Reading a nanobody interface on a heme biosynthesis enzyme

The nanobody covers a mostly helical patch on an enzyme of heme biosynthesis from Cytophagales. This surface mixes aromatic and charged side chains, with an acidic loop alongside. Every structure and binding effect described here comes from computation, not experiment.

Target sequence, possibly one domain of the enzyme: MNPDRVKQLEKFLQEDPNDSFSIYALALEYLPSNKLKSEELFNNLLKNHPDYIGTYYHAAALQSELGNIEKAETIYTNGISKAKELNEAHALRELQSAYTNFQFEND

Starting nanobody: QVKLEESGGGLVQAGGSLRLSCAASGSTSSLFFTGWFRQAPGKEREFVADIKFEDNKTYYADSVKGRFTIYRDNYKNTVYLQMNSLKPEDTAVYYCNALDKKSLETYWGQGTQVTVSS

Backbone model:
């Protein structure tokens, strides 16, 4: 975790709570050290910024790590659908690969 | 790859003014913000000001509001910190930083010394 970057991102979010990049970047900063905070930020992105395609990979992986398998599957499948809708070829490929691995691990 | 170079520091009497510059070079097209921190001897590094590039919104620490102004010059790829009504407690090394939205990497300058004498 980079504490100076967290301070700057939290300052931005205090002034502009709807900035999707700041929410996303902050969720990634908390991911290794505060999984509850990371989950809250990813849930915000999924609810309020569903077209922010970078969210789905990380949010689904986190839910799988936390043991929330049904939620993780929903996020993966929604992300794949959204990536197709938005023509996000790189995100689609990454999500499909991650979803395949997820299915294998939970079979 | 982004390189940041600070300039404009120096010695000034209390009540005076200085303008710091942070010139960015390299792959700068996806920078999200540029900001300033400062560190006085024996103290933790503290936030001073930011500017977000998408909409030019600016953010300030309470200790500098009304005295400092951050702004940018798109033609020169440079962000400025205008520091007015300087106080001895503003004495510090001032560092600029930037966050690249694409790589998520943070870049720092080398620092420039500001000394405010009474």

Numbering runs sequentially along each chain, not by an antibody scheme. Edits are always to the binder, and each round is compared with the reference, the best design so far.

Round 1 changes D to S at position 50 in CDR2 and N to E at position 97 in CDR3. D50 rests against target F12, and N97 hydrogen-bonds to target Q8. The complex is predicted to form about as readily, so the reference stays. E97 finds no steady partner and binder F37 leaves Q8, but S50 gains a hydrogen bond to Q8, which may compensate.

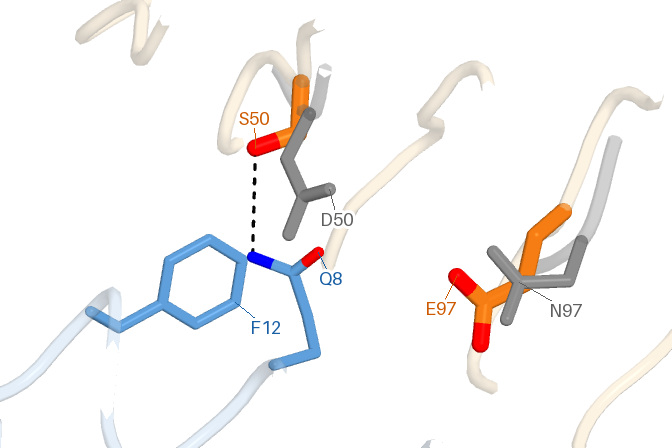
D to S at 50 and N to E at 97 near target Q8 and F12, with old side chains gray, new ones orange and target residues blue. Only one of the repeated predictions is pictured each time, with dashes for its possible hydrogen bonds; only those that persist from model to model count as bonds in the text.

Round 2 changes F to N at position 33 in CDR1 and Y to V at position 59 in CDR2. F33 contacts target Q8 and F12, while Y59 contacts target K11, F12 and E15. The variant is predicted to gain affinity and becomes the reference. V59 keeps the same partners, and N33 keeps only F12. Smaller side chains may ease crowding around F12, though neither edit can be credited alone.

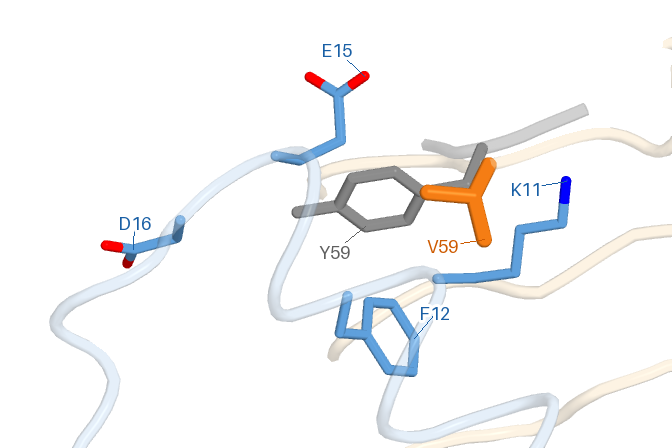
Y to V at 59 beside target K11, F12, E15 and D16.

Round 3 changes D to N at position 55 in CDR2 and K to M at position 101 in CDR3. D55 sits near the like charge of target D16, and K101 lies against target F21. With these edits in place, predicted binding falls, and both are dropped. N55 only grazes D16, and M101 still meets F21. Removing a repulsion ought to help, so suspicion falls on losing the lysine.

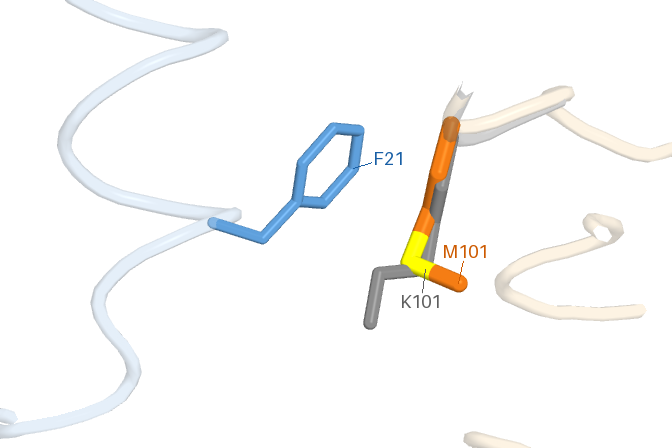
K to M at 101 beside target F21.

Round 4 changes G to S at position 35 in CDR1 and L to Y at position 99 in CDR3. G35 hardly reaches target Q8, while L99 nestles against target R5 and F21. The computed verdict is a large loss, and the pair is discarded. No reliable pose emerges. Both edits add bulk, perhaps more than the interface can hold.

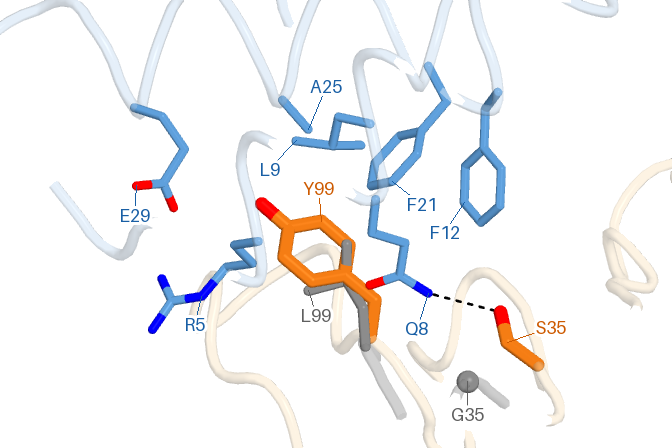
G to S at 35 and L to Y at 99 near target R5, Q8, F12 and F21.

Round 5 changes F to S at position 32 in CDR1 and K to P at position 101. F32 spans target F12 and F21, and K101 also touches F21. The complex is predicted to form far less readily, so the reference stands. The binder's placement is uncertain. Serine may leave the target's rings uncovered, and proline may distort CDR3.

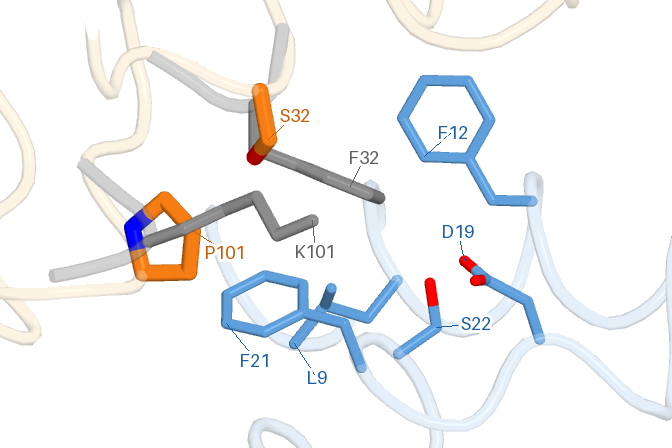
F to S at 32 and K to P at 101, overlaid on the earlier pose, near target F12 and F21.

Round 6 changes V to D at position 59 and L to E at position 104 in CDR3. V59 contacts target K11, F12 and E15. L104 touches target F21, and its backbone hydrogen-bonds to target R5. The variant is expected to lose much affinity and is set aside. It has no dependable pose, but putting carboxylates against aromatic rings, and near E15, is plausibly costly.

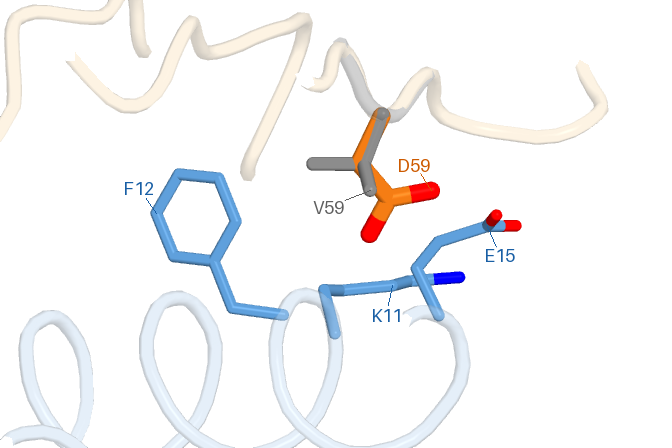
V to D at 59, overlaid on the earlier pose, beside target K11, F12 and E15.

Round 7 changes N to S at position 97, where the asparagine hydrogen-bonds to target Q8. With serine in place, modelled binding falls, so N97 stays. S97 scarcely reaches Q8, and binder F37 again loses that contact. Serine is probably too short, and unlike in round 1, there is no S50 to compensate.

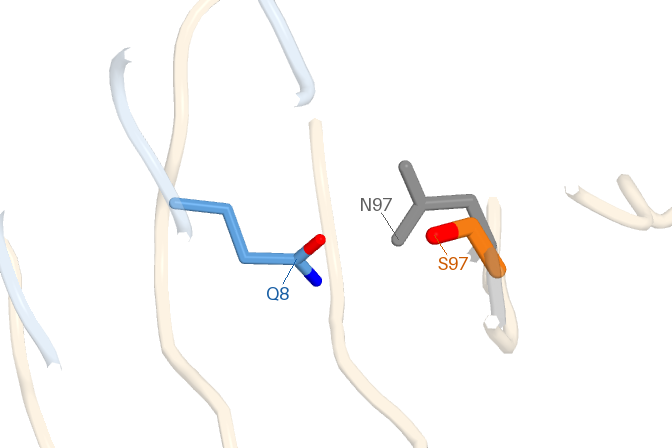
N to S at 97 beside target Q8.

Round 8 changes D to I at position 50 and K to D at position 101. In the current reference, D50 hydrogen-bonds to target Q8 and rests against Q8 and F12, while K101 touches target F21. The prediction is a large loss, and neither edit is kept. The pose is unresolved. Isoleucine cannot make that hydrogen bond, and aspartate brings negative charge to an already acidic target; either could be responsible.

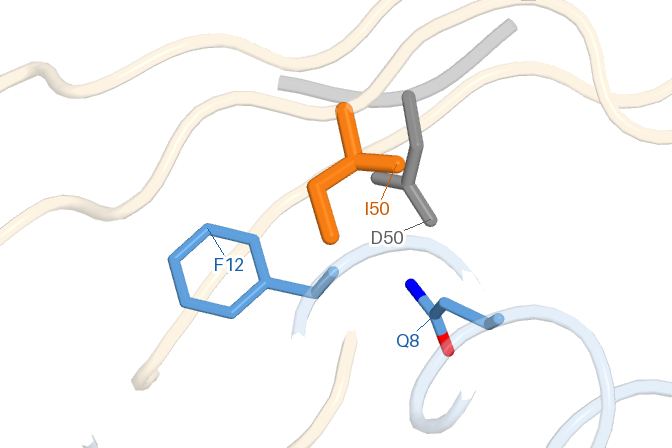
D to I at 50 beside target Q8 and F12.

Round 9 changes F to D at position 32 and I to Y at position 51 in CDR2. F32 lies across target F12 and F21, whereas I51 only brushes F12. The complex is predicted to form much less readily, and the reference holds. No trustworthy pose is found. Aspartate likely suits the aromatic patch poorly, and tyrosine may crowd the binder's own fold.

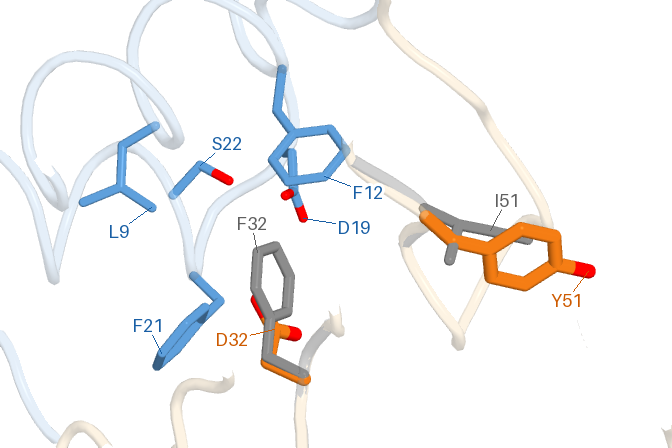
F to D at 32 and I to Y at 51, overlaid on the earlier pose, near target F12, D19 and F21.

Round 10 changes D to N at position 55 and L to I at position 99. D55 lies near target D16, and L99 contacts target R5 and F21. The variant is predicted to gain affinity and becomes the reference. I99 keeps both partners and N55 is nearly clear of D16, although binder D50 loses its packing against Q8. Charge relief, a better fit at 99, or both may explain the gain. Since N55 is tolerated here, M101 looks the likelier culprit in round 3.

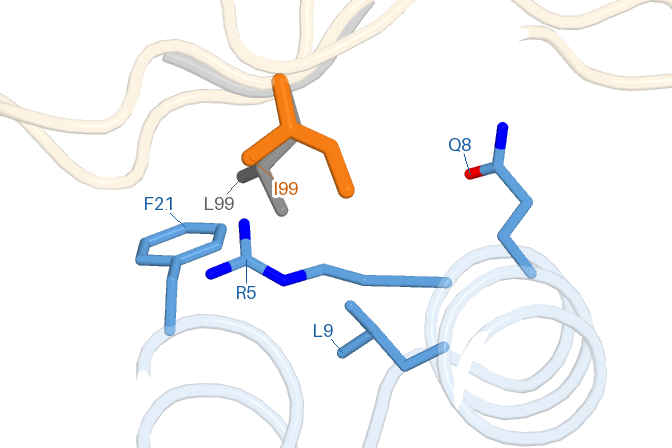
L to I at 99 among target R5, Q8, L9 and F21.

Round 11 changes F to I at position 32 and L to I at position 104. F32 now contacts target F12, D19 and F21, while L104 holds target R5 and F21. With both in place, predicted binding falls sharply, and they are rejected. I32 retains only F21, and I104 keeps its backbone bond but trades F21 for target Y24. Binder R45 gains a backbone hydrogen bond with target K7, but binder F47 leaves K7 and Q8, and binder K52 loses its salt bridge to D16. Shape appears to matter beyond hydrophobicity.

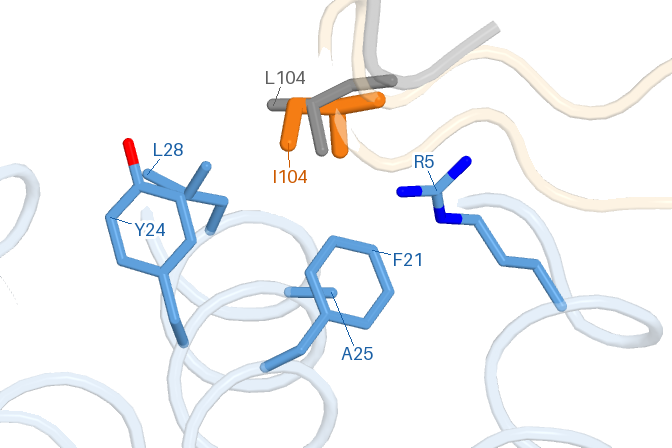
L to I at 104 near target R5, F21 and Y24.

Round 12 changes D to N at position 50, which hydrogen-bonds to target Q8 and touches F12. The computed result is a loss, so D50 remains. N50 keeps both contacts. Elsewhere, binder K57 settles against target D16, while binder F47 leaves Q8 and V59 leaves F12. These shifts may account for the loss, which the local contacts do not explain.

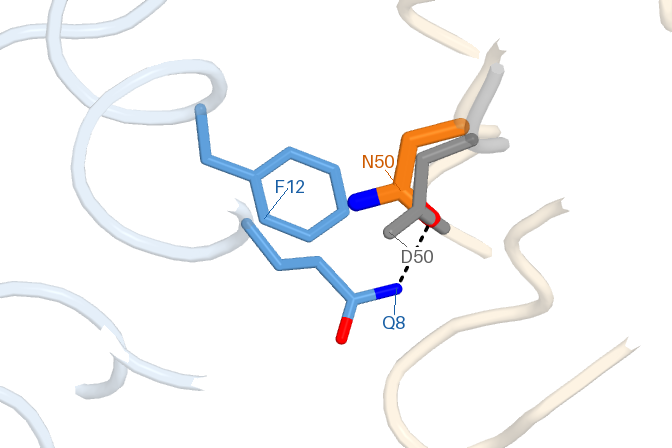
D to N at 50 beside target Q8 and F12.

Round 13 changes F to G at position 32 and K to Y at position 57 in CDR2. F32 covers target F12, D19 and F21, while K57 now only skims target F12, E15 and D16. The complex is predicted to form far less readily, so the reference is unchanged. No convincing pose results. Glycine presumably leaves a gap over the rings, though the tyrosine may contribute.

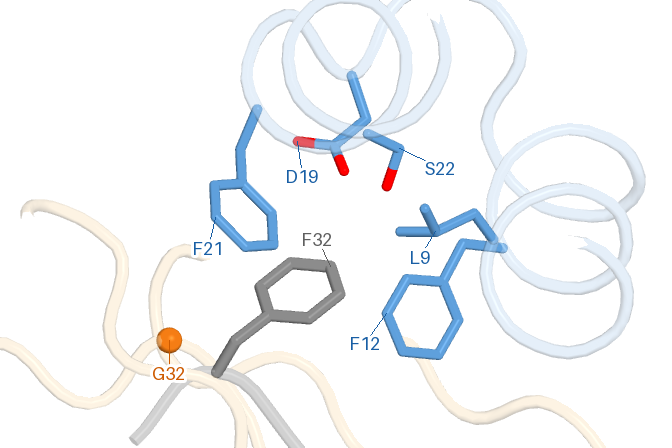
F to G at 32 near target F12, D19 and F21.

Round 14 changes K to R at position 52 in CDR2 and K to W at position 101. K52 touches target F12 and forms salt bridges with target D16 and D19, and K101 touches target F21. The variant is expected to lose considerable affinity and is dropped. Its pose is unsettled. Arginine keeps the charge, so either its broader tip or the lysine's replacement by bulky tryptophan may be at fault.

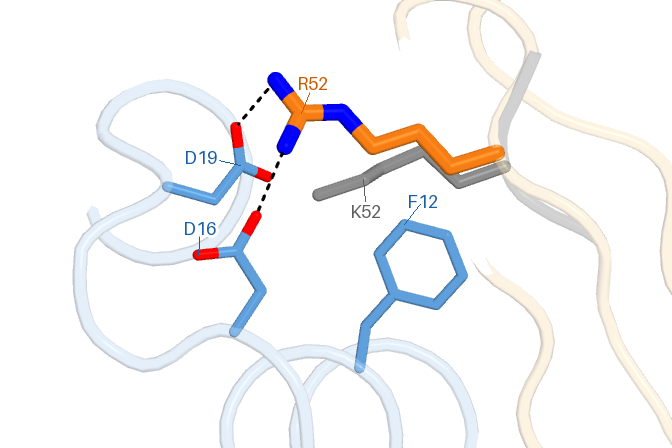
K to R at 52 beside target F12, D16 and D19.

Round 15 changes G to N at position 35 and K to Q at position 101. G35 is at the edge of target Q8, and K101 lies on target F21. With these edits in place, modelled binding falls steeply, and neither is retained. The binder cannot be placed reliably. Position 35 may lack room for a side chain, or the positive charge at 101 may be missed.

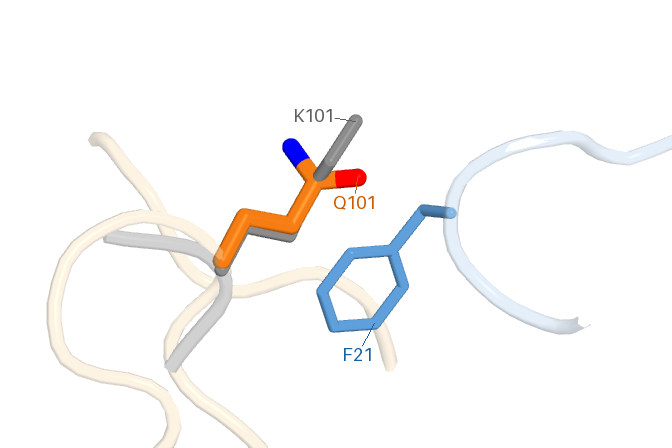
K to Q at 101 beside target F21.

Round 16 changes I to M at position 51, which has only glancing contact with target F12. The prediction is a gain, and this variant becomes the reference. M51 is just as peripheral, so the contacts offer no explanation. Flexible methionine may support CDR2 from within.

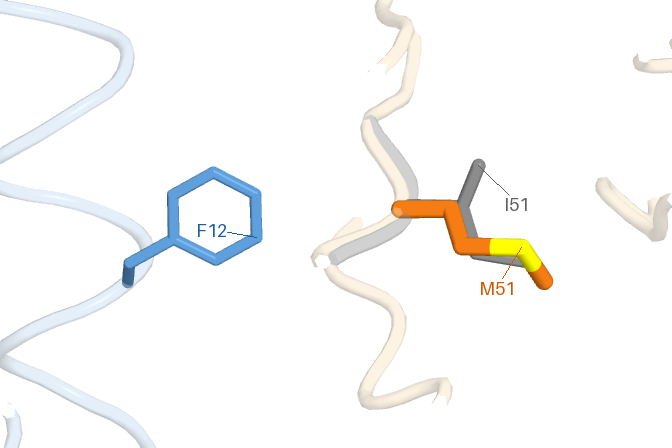
I to M at 51 near target F12.

The best design overall is predicted to bind far better than the start, with moderate confidence in its interface. It carries N33, M51, N55, V59 and I99.

Final nanobody: QVKLEESGGGLVQAGGSLRLSCAASGSTSSLFNTGWFRQAPGKEREFVADMKFENNKTVYADSVKGRFTIYRDNYKNTVYLQMNSLKPEDTAVYYCNAIDKKSLETYWGQGTQVTVSS

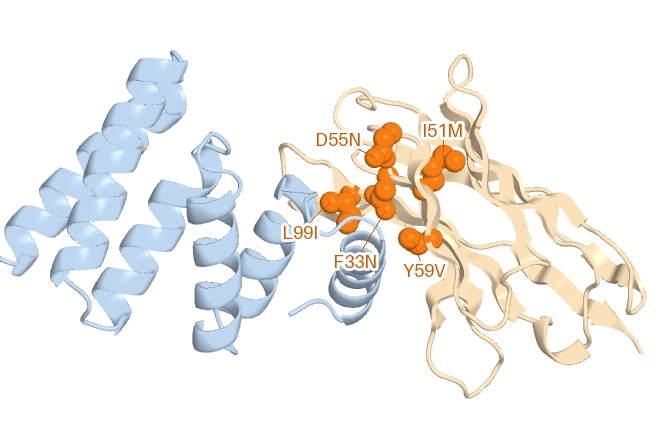
The final complex, with the target pale blue, the binder pale orange and side chains that differ from the start as orange spheres.

The predictions favor a binder that covers target F12 and F21 with well-fitted side chains: aromatic F32, aliphatic I99 and L104, compact N33 and V59, and the long chain of K101. Every variant replacing F32 or K101 fares worse, although each carries a second edit. They also favor hydrogen bonds to target Q8 from D50 and N97, positive K52 facing target D16 and D19, and neutral N55 nearby, with methionine at 51. Binder T106 hydrogen-bonds to target R5, and framework residues F37, R45, F47 and W108 hold the helix bearing target D4 and Q8, though none of these is tested.

The predictions argue against acids at 32, 59, 101 or 104, any side chain at 35, and tyrosine at 51 or 99, all tentative lessons from paired edits. Single edits give firmer warnings against serine at 97 and asparagine at 50.